The target is pleckstrin-like domain-containing family A member 8 from Nematocera, possibly a single domain of it.

Target: MAYVDGRIIFSNLKGFPVLEDGSKINTQCFIDGAKEVVSLIESFGTLFMPVVYDMNGNIEKIHKIFVERALQTSYLEDLLLYELKYTVQSPLMDSLLWLKRALELLEVFFRKVANDTTLEESLKDHLREAYTETLKPYHGIIVQTAFSVVYRFISNRSVLIGNHKENVKHLILYLNPLRSHLNQINAFYSQYNLDHQSKVHSI

Starting binder: RRRRDRRDRDRDRDRRRRRLSDSRRQNRLLMSFVKAFFAFALDSDDDDVRDLVKEFFDKILRYAEENGNEEIADLAKELLRR

In silico complex, binder last:
């Protein structure tokens, strides 16, 4: 019952597990959580299916590598270190890079929605601002232009999440572990110099 | 200095490979959006929706022709004729 009348009910979602200080990320739980977030994008409207396809493609690449290495490690950081050490040009680094960037868009967007006390029906400005803050610098001008059309078609607030205070509270609770996972992945990428800029300005 | 040449070649090769991968990824993402917009416009009775999608395709046609992407150019021309 993740949805009632097409609205997302955040208390019914599994979400990401709580990530304790000093803990490593469980790879399967991260994959399952990412798949769940992707399923929420399907509620944004049919023009968002390219985002769904892109994120699912990255998840499947991560999942394939994880299955191949599962006997070695259950944890995402250990998998990343293994691939860095033993695999030249592993697709894991790039797939997780783009997946985390897309998840950043969604966390920032939903955080803006949750913090908007006006309860405005149009979510367009929140999505546009979230895109500007997260993915836009990494996209070429033509993909940016495609998104400038797509964001205008995001479902209204009442359709997507409704107006009940409890659902907004649960949205915040849903986002908190996701943010912790993203912060920890970003710290890993920074530590190993894996977070490179898009070539949008040089090509 | 002698070691710099090997490391410089490795770094240059990695940069070129990343540029090609990013370009291919963005082209796949762009084609996915182009197809989604084409289907969306064909399915819509709303003139404002069709006008917005046609405006996007007008911009994309110039890009596709400049970069030799015939598949995108053909889709854009077909939609703009409608």
């Amino acid at each position: 019952m993740a949805y009632v009348d097409g609205r997302i009910i955040f208390s019914n979602l599994k979400g990401f597990p709580v990530l304790e200080d000093g803990s490593k990320i469980n790879t399967q739980c991260f994959i399952d959580g990412a798949k769940e977030v992707v399923s929420l994008i399907e509620s944004f409207g049919t023009l968002f299916m390219p985002v769904v396809y892109d994120m699912n493609g990255n998840i499947e690449k991560i999942h394939k590598i994880f299955v191949e290495r599962a006997l070695q490690t259950s944890y995402l950081e250990d998998l990343l270190l293994y691939e860095l050490k033993y695999t030249v040009q592993s697709p894991l680094m790039d797939s997780l890079l783009w997946l985390k960037r897309a998840l950043e868009l969604l966390e920032v967007f939903f955080r803006k929605v949750a913090n908007d006390t006006t309860l405005e029906e149009s979510l367009k400005d929140h999505l546009r601002e979230a895109y500007t803050e997260t993915l836009k610098p990494y996209h070429g001008i033509i993909v940016q232009t495609a998104f400038s059309v797509v964001y205008r078609f995001i479902s209204n607030r009442s359709v997507l999440i409704g107006n009940h205070k409890e659902n907004v509270k649960h949205l915040i609770l849903y986002l908190n572990p996701l943010r912790s996972h993203l912060n920890q992945i970003n710290a890993f990428y920074s530590q190993y110099n894996l977070d490179h800029q898009s070539k949008v300005h040089s090509i | 200095r002698r070691r710099r040449d090997r490391r410089d070649r490795d770094r240059d090769r990695d940069r070129r490979r990343r540029r090609l991968s990013d370009s291919r990824r963005q082209n796949r993402l762009l084609m996915s959006f182009v197809k989604a917009f084409f289907a969306f416009a064909l399915d819509s009775d709303d003139d404002d929706v069709r006008d917005l999608v046609k405006e996007f395709f007008d911009k994309i046609l110039r890009y596709a022709e400049e970069n030799g992407n015939e598949e995108i150019a053909d889709l854009a021309k077909e939609l703009l004729r409608r």

Every structure and effect reported here is a computer prediction, not a measurement.

Q: Binder Asp22 grazes target Trp98, Ser198 and Lys199, while binder Ser32 rests on target Pro50. Categorise Asp22Met/Ser32Ala: affinity-enhancing, affinity-reducing, or affinity-neutral.

A: Predicted to be affinity-reducing. Met22 only brushes target Ser198, Ala32 still meets Pro50, and binder Gln26 loses its hydrogen bond to the target's Gly140 backbone. That loss may explain the decline.

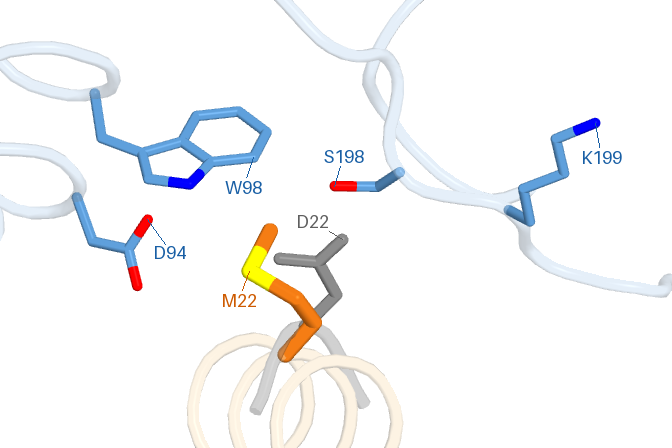
Asp22Met (old side chain gray, new orange) with target Asp94, Trp98, Ser198 and Lys199 (blue). Only one of the repeated predictions is pictured each time, with dashes for its possible hydrogen bonds; the discussion ignores those that don't recur across predictions.

Q: Binder Arg25 forms a salt bridge with target Asp54 and lies against Trp98; binder Phe56 covers target Thr145 and Ala146. Does binding survive Arg25Leu/Phe56Ile intact?

A: No, predicted binding weakens sharply. The binder cannot be placed reliably. Leucine cannot make the salt bridge and isoleucine lacks the broad ring, so either could be responsible.

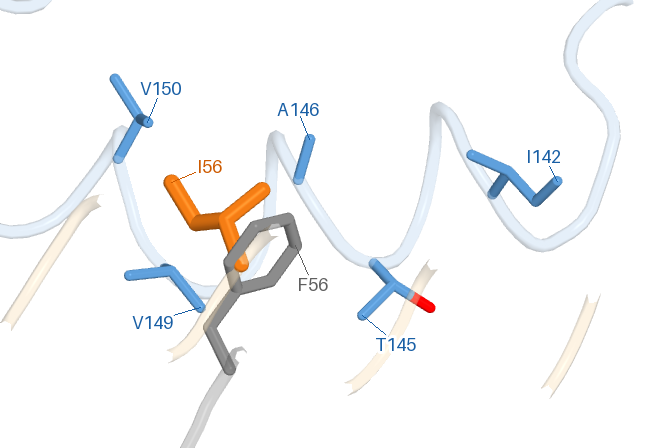
Phe56Ile with target Thr145, Ala146 and Val149.

Q: Binder Val49 touches target Phe153, and binder Phe56 meets target Thr145 and Ala146. Weaker or stronger: the binder with Val49Phe/Phe56Tyr?

A: Much weaker, by prediction. No dependable complex emerges. Both substitutions enlarge side chains on the second helix, possibly crowding the interface.

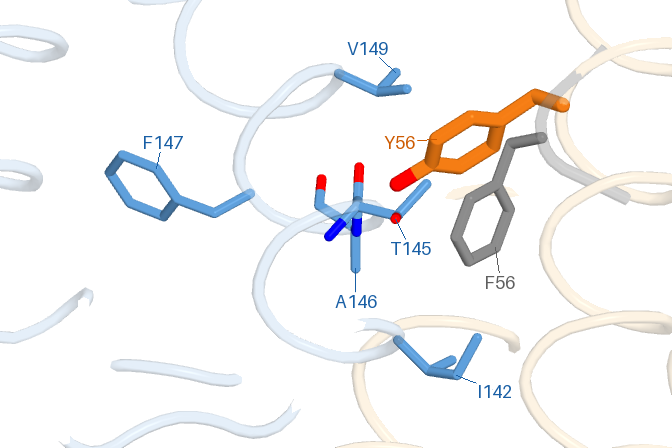
Phe56Tyr, overlaid on the incumbent's pose, with target Thr145, Ala146 and Val149.

Q: Binder Gln26 contacts target His139, Val143 and the Gly140 backbone; binder Phe37 nestles among target Leu47, Ala146, Val149 and Val150. Is Gln26Lys/Phe37Val affinity-enhancing, affinity-reducing, or affinity-neutral?

A: Strongly affinity-reducing, as modelled. The binder's position becomes uncertain. Valine probably underfills the hydrophobic patch, though lysine may also disrupt the backbone hydrogen bond.

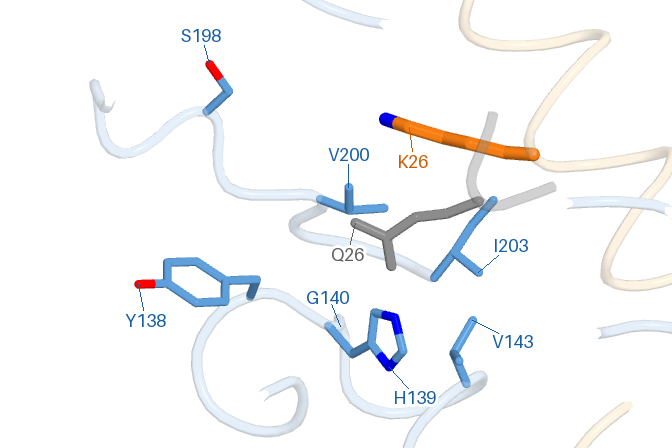
Gln26Lys with target His139, Gly140 and Val143.

Q: Binder Ser32 and Ala36, a turn apart on the first helix, both touch target Pro50. Does binding survive Ser32Leu/Ala36Leu intact?

A: No, it is expected to weaken greatly. No trustworthy arrangement is found. Perhaps the helix passes too close to Pro50 to accommodate two leucines.

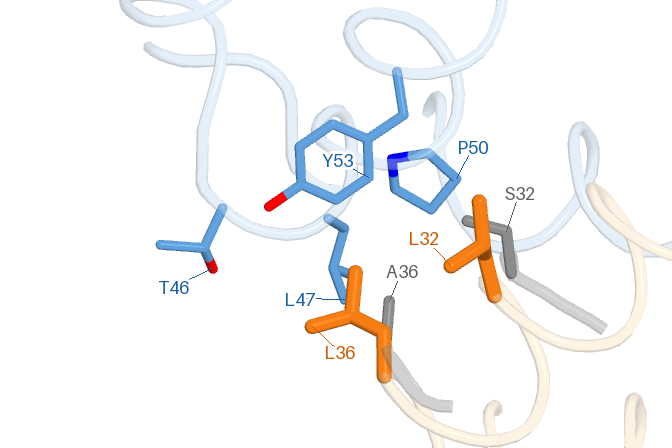
Ser32Leu/Ala36Leu with target Thr46, Leu47, Pro50 and Tyr53.

Q: Binder Arg17 leans on target Gln89, while binder Arg25 engages target Asp54 and Trp98. Weaker or stronger: the binder with Arg17Leu/Arg25His?

A: Predicted to be much stronger, so this variant replaces the starting design as the incumbent. His25 hydrogen-bonds to Asp54 and stays against Trp98; Leu17 only skims Gln89. Binder Arg18 now reaches Gln89, and binder Ser21 and Gln26 gain hydrogen bonds to target Asp94 and the Tyr138 backbone, respectively. Shorter side chains may let the helix settle better, but neither substitution can be credited alone.

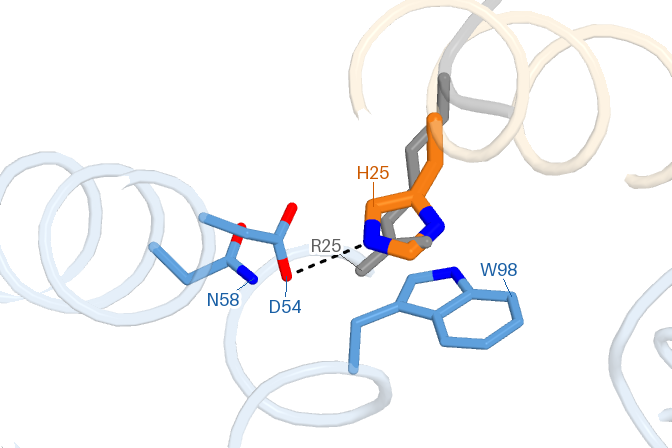
Arg25His with target Asp54, Asn58 and Trp98.

Q: Binder Arg18 lies against target Gln89 and His196, and binder Leu29 against target Asp54. Categorise Arg18Phe/Leu29Met by its effect on affinity.

A: Computed to be affinity-reducing. Phe18 adds target Val88, Met29 adds target Pro50 and Val143, and polar links form nearby, while binder Phe33 loses target Val51. These contacts do not readily explain the decline.

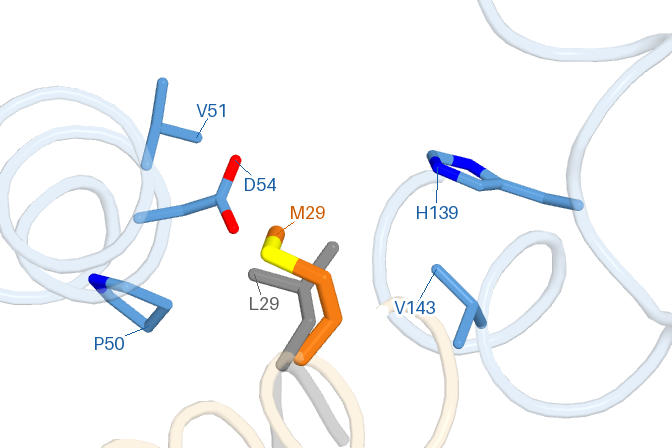
Leu29Met with target Pro50, Asp54 and Val143.

Q: On the second helix, binder Val49 meets target Phe153, and binder Lys59 scarcely reaches target Thr145. Does binding survive Val49Ala/Lys59Tyr intact?

A: Yes, and predicted binding improves, making this the incumbent. Ala49 retains the Phe153 contact, while Tyr59 lies across target Ile142 and Thr145. The ring plausibly buries more nonpolar surface, although alanine may contribute too.

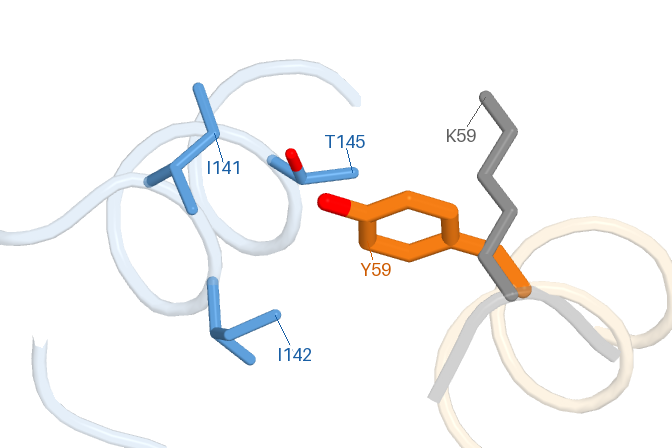
Lys59Tyr with target Ile141, Ile142 and Thr145.

Q: Binder Arg18 contacts target Gln89 and His196; binder Leu30 contacts target Ile142 and Ile203. Weaker or stronger: the binder with Arg18Tyr/Leu30Ser?

A: Far weaker in the prediction, with no reliable placement. Serine probably gives up hydrophobic packing. Alternatively, position 18 may disfavor rings, since the Phe18 variant also declines.

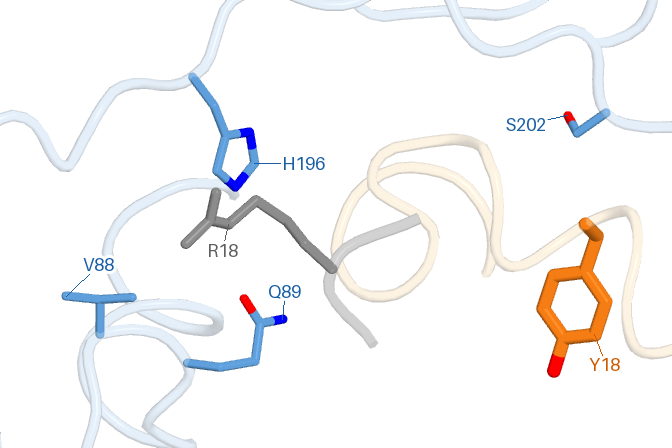
Arg18Tyr, overlaid on the incumbent's pose, with target Val88, Gln89 and His196.

Q: Binder Leu29 touches target Pro50 and Asp54; binder Leu52 sits against target Val149, Arg152 and Phe153. Categorise Leu29Met/Leu52Lys by its effect on affinity.

A: Expected to be affinity-reducing. Met29 again reaches target Val143, but Lys52 loses leucine's packing and brings positive charge near Arg152, while binder Phe56 loses Val149. Repulsion is plausible, though both Met29 variants fare worse.

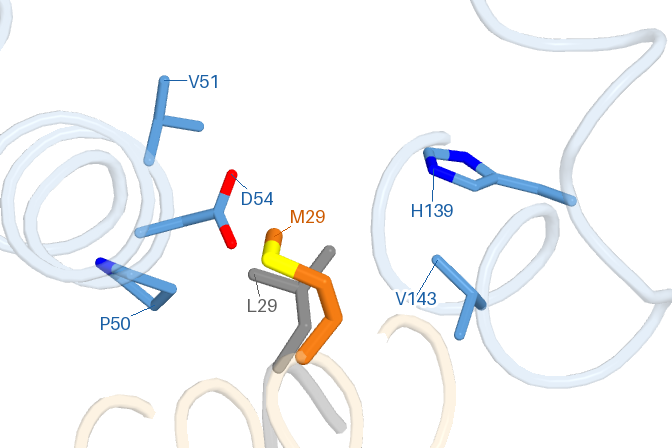
Leu29Met with target Pro50, Asp54, His139 and Val143.

Q: In the incumbent, His25 rests on target Trp98, and Ala36 on target Pro50. Does binding survive His25Phe/Ala36Tyr intact?

A: No, modelled binding falls steeply. Phe25 makes no lasting contact, while Tyr36 meets target Met49 and Pro50. Binder Arg18, Ser21 and Gln26 lose their respective links to target His196, Asp94 and Tyr138, suggesting that added bulk shifts the first helix.

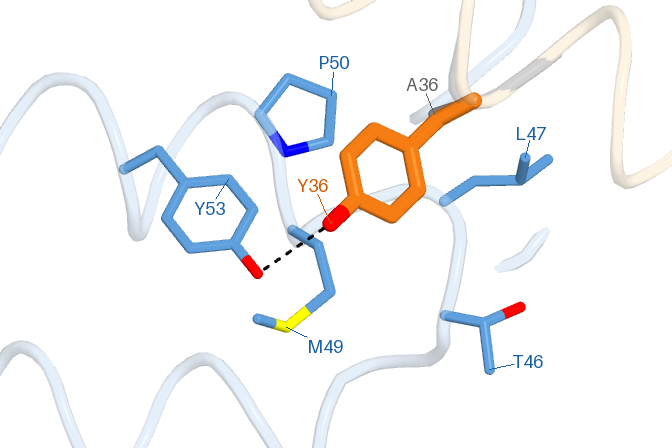
Ala36Tyr with target Met49, Pro50 and Tyr53.

Q: Binder Phe37 occupies the patch formed by target Leu47, Ala146, Val149 and Val150; binder Phe40 spans target Leu47 and Phe153. Weaker or stronger: the binder with Phe37Tyr/Phe40Trp?

A: Weaker, as computed. Both rings keep their partners, and Tyr37 adds hydrogen bonds to the backbone of Ala146 and Val150. Burying polar groups here may cost more than those bonds return.

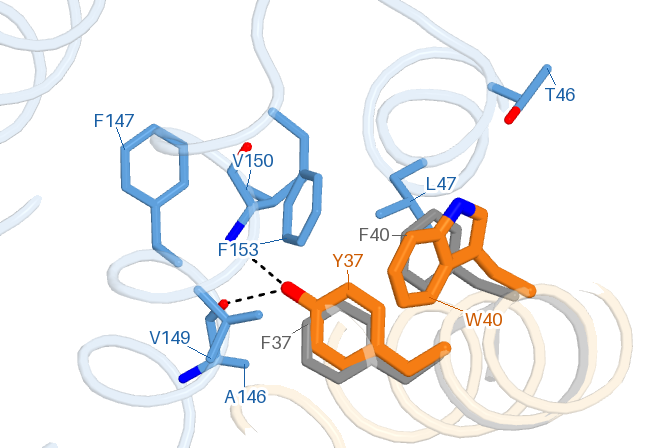
Phe37Tyr/Phe40Trp with target Leu47, Ala146, Val150 and Phe153.

Q: Binder Gln26 touches target His139 and hydrogen-bonds to the backbone at Tyr138 and Gly140; binder Leu52 meets target Val149, Arg152 and Phe153. Categorise Gln26Asp/Leu52Ile by its effect on affinity.

A: Predicted to be roughly affinity-neutral, so the incumbent stays. Ile52 keeps leucine's partners. Asp26 loses the Tyr138 bond but adds target Val143, and binder His25 gains a hydrogen bond to His139, possibly compensating.

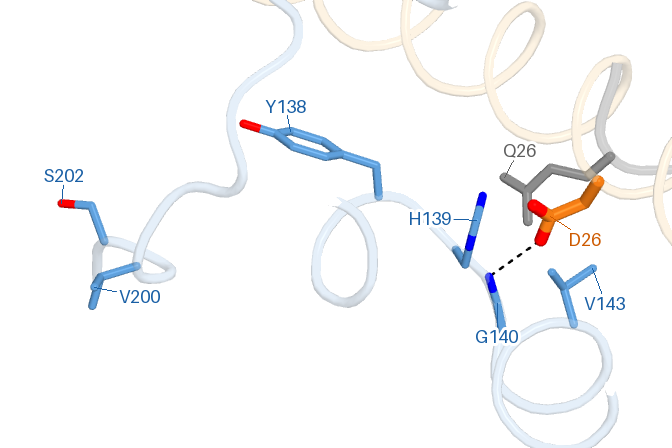
Gln26Asp with target Tyr138, His139, Gly140 and Val143.

Q: Binder Leu52 adjoins target Val149, Arg152 and Phe153, while binder Asn67 has no consistent target partner. Does binding survive Leu52Ile/Asn67Tyr intact?

A: Yes, essentially intact by prediction, and the incumbent is kept. Ile52 preserves the packing, Tyr67 reaches target Ile203, and binder Leu17 settles against target Gln89. The extra contacts apparently add little.

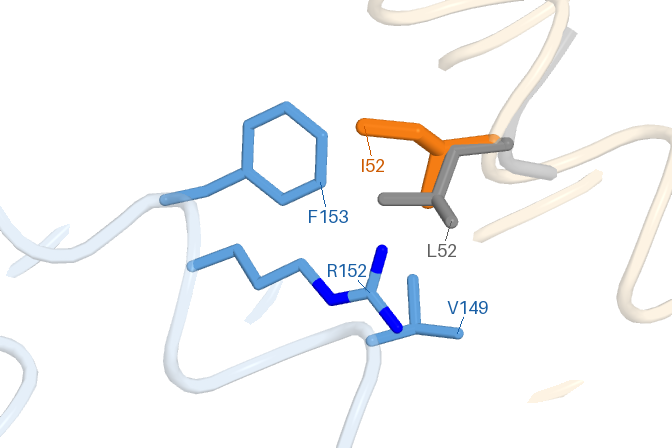
Leu52Ile with target Val149, Arg152 and Phe153.

Q: Binder Asn27 grazes target Ile203, and binder Leu30 presses on target Ile142 and Ile203. Weaker or stronger: the binder with Asn27Glu/Leu30Ile?

A: Neither: predicted affinity is about the same, and the variant is not adopted. Glu27 has no stable target contact, and Ile30 trades Ile203 for target Val143. Binder Leu29 gains packing while binder Gln26 and Phe56 lose contacts, which may balance out.

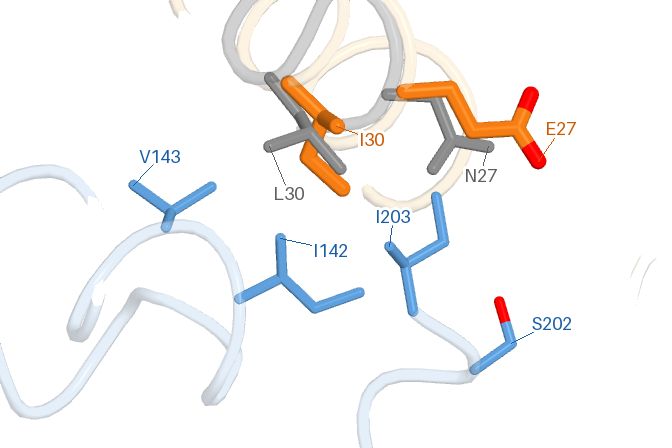
Asn27Glu/Leu30Ile with target Ile142, Val143 and Ile203.

The best design overall carries Arg17Leu/Arg25His/Val49Ala/Lys59Tyr and is predicted to bind far better than the starting binder.

Final binder: RRRRDRRDRDRDRDRRLRRLSDSRHQNRLLMSFVKAFFAFALDSDDDDARDLVKEFFDYILRYAEENGNEEIADLAKELLRR

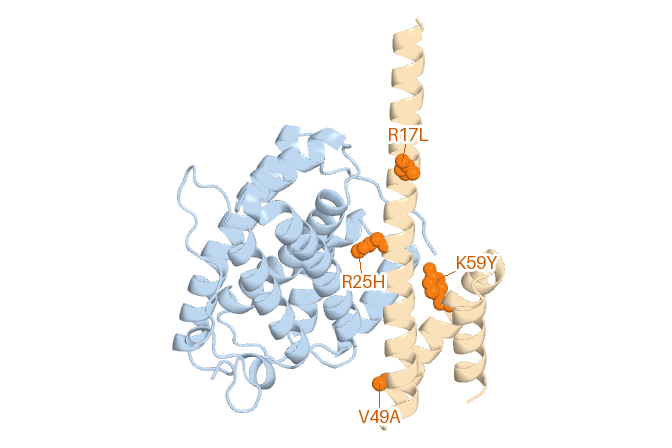
The final complex, with the target pale blue, the binder pale orange and the substituted side chains as orange spheres.

The predictions favor a hydrophobic core, with binder Phe33, Phe37, Phe40 and Phe56 covering target Leu47, Pro50 and the helix face from Ala146 to Phe153. Around it, they favor leucine or isoleucine at binder positions 30 and 52, small residues at 32, 36 and 49, and Tyr59 joining Tyr63 on target Ile142. At the polar end, the favored binder sets Arg18 against target Gln89 and His196, Ser21 against target Asp94, and His25 against target Trp98, with glutamine or aspartate at 26 bonding to the target backbone.

Because the substitutions come in pairs, the cautions are inferences: avoid bulk facing target Pro50, positive charge beside target Arg152, a small polar residue at binder position 30, rings at 18, and replacement of the core phenylalanines. Additional contacts alone do not ensure better predicted binding.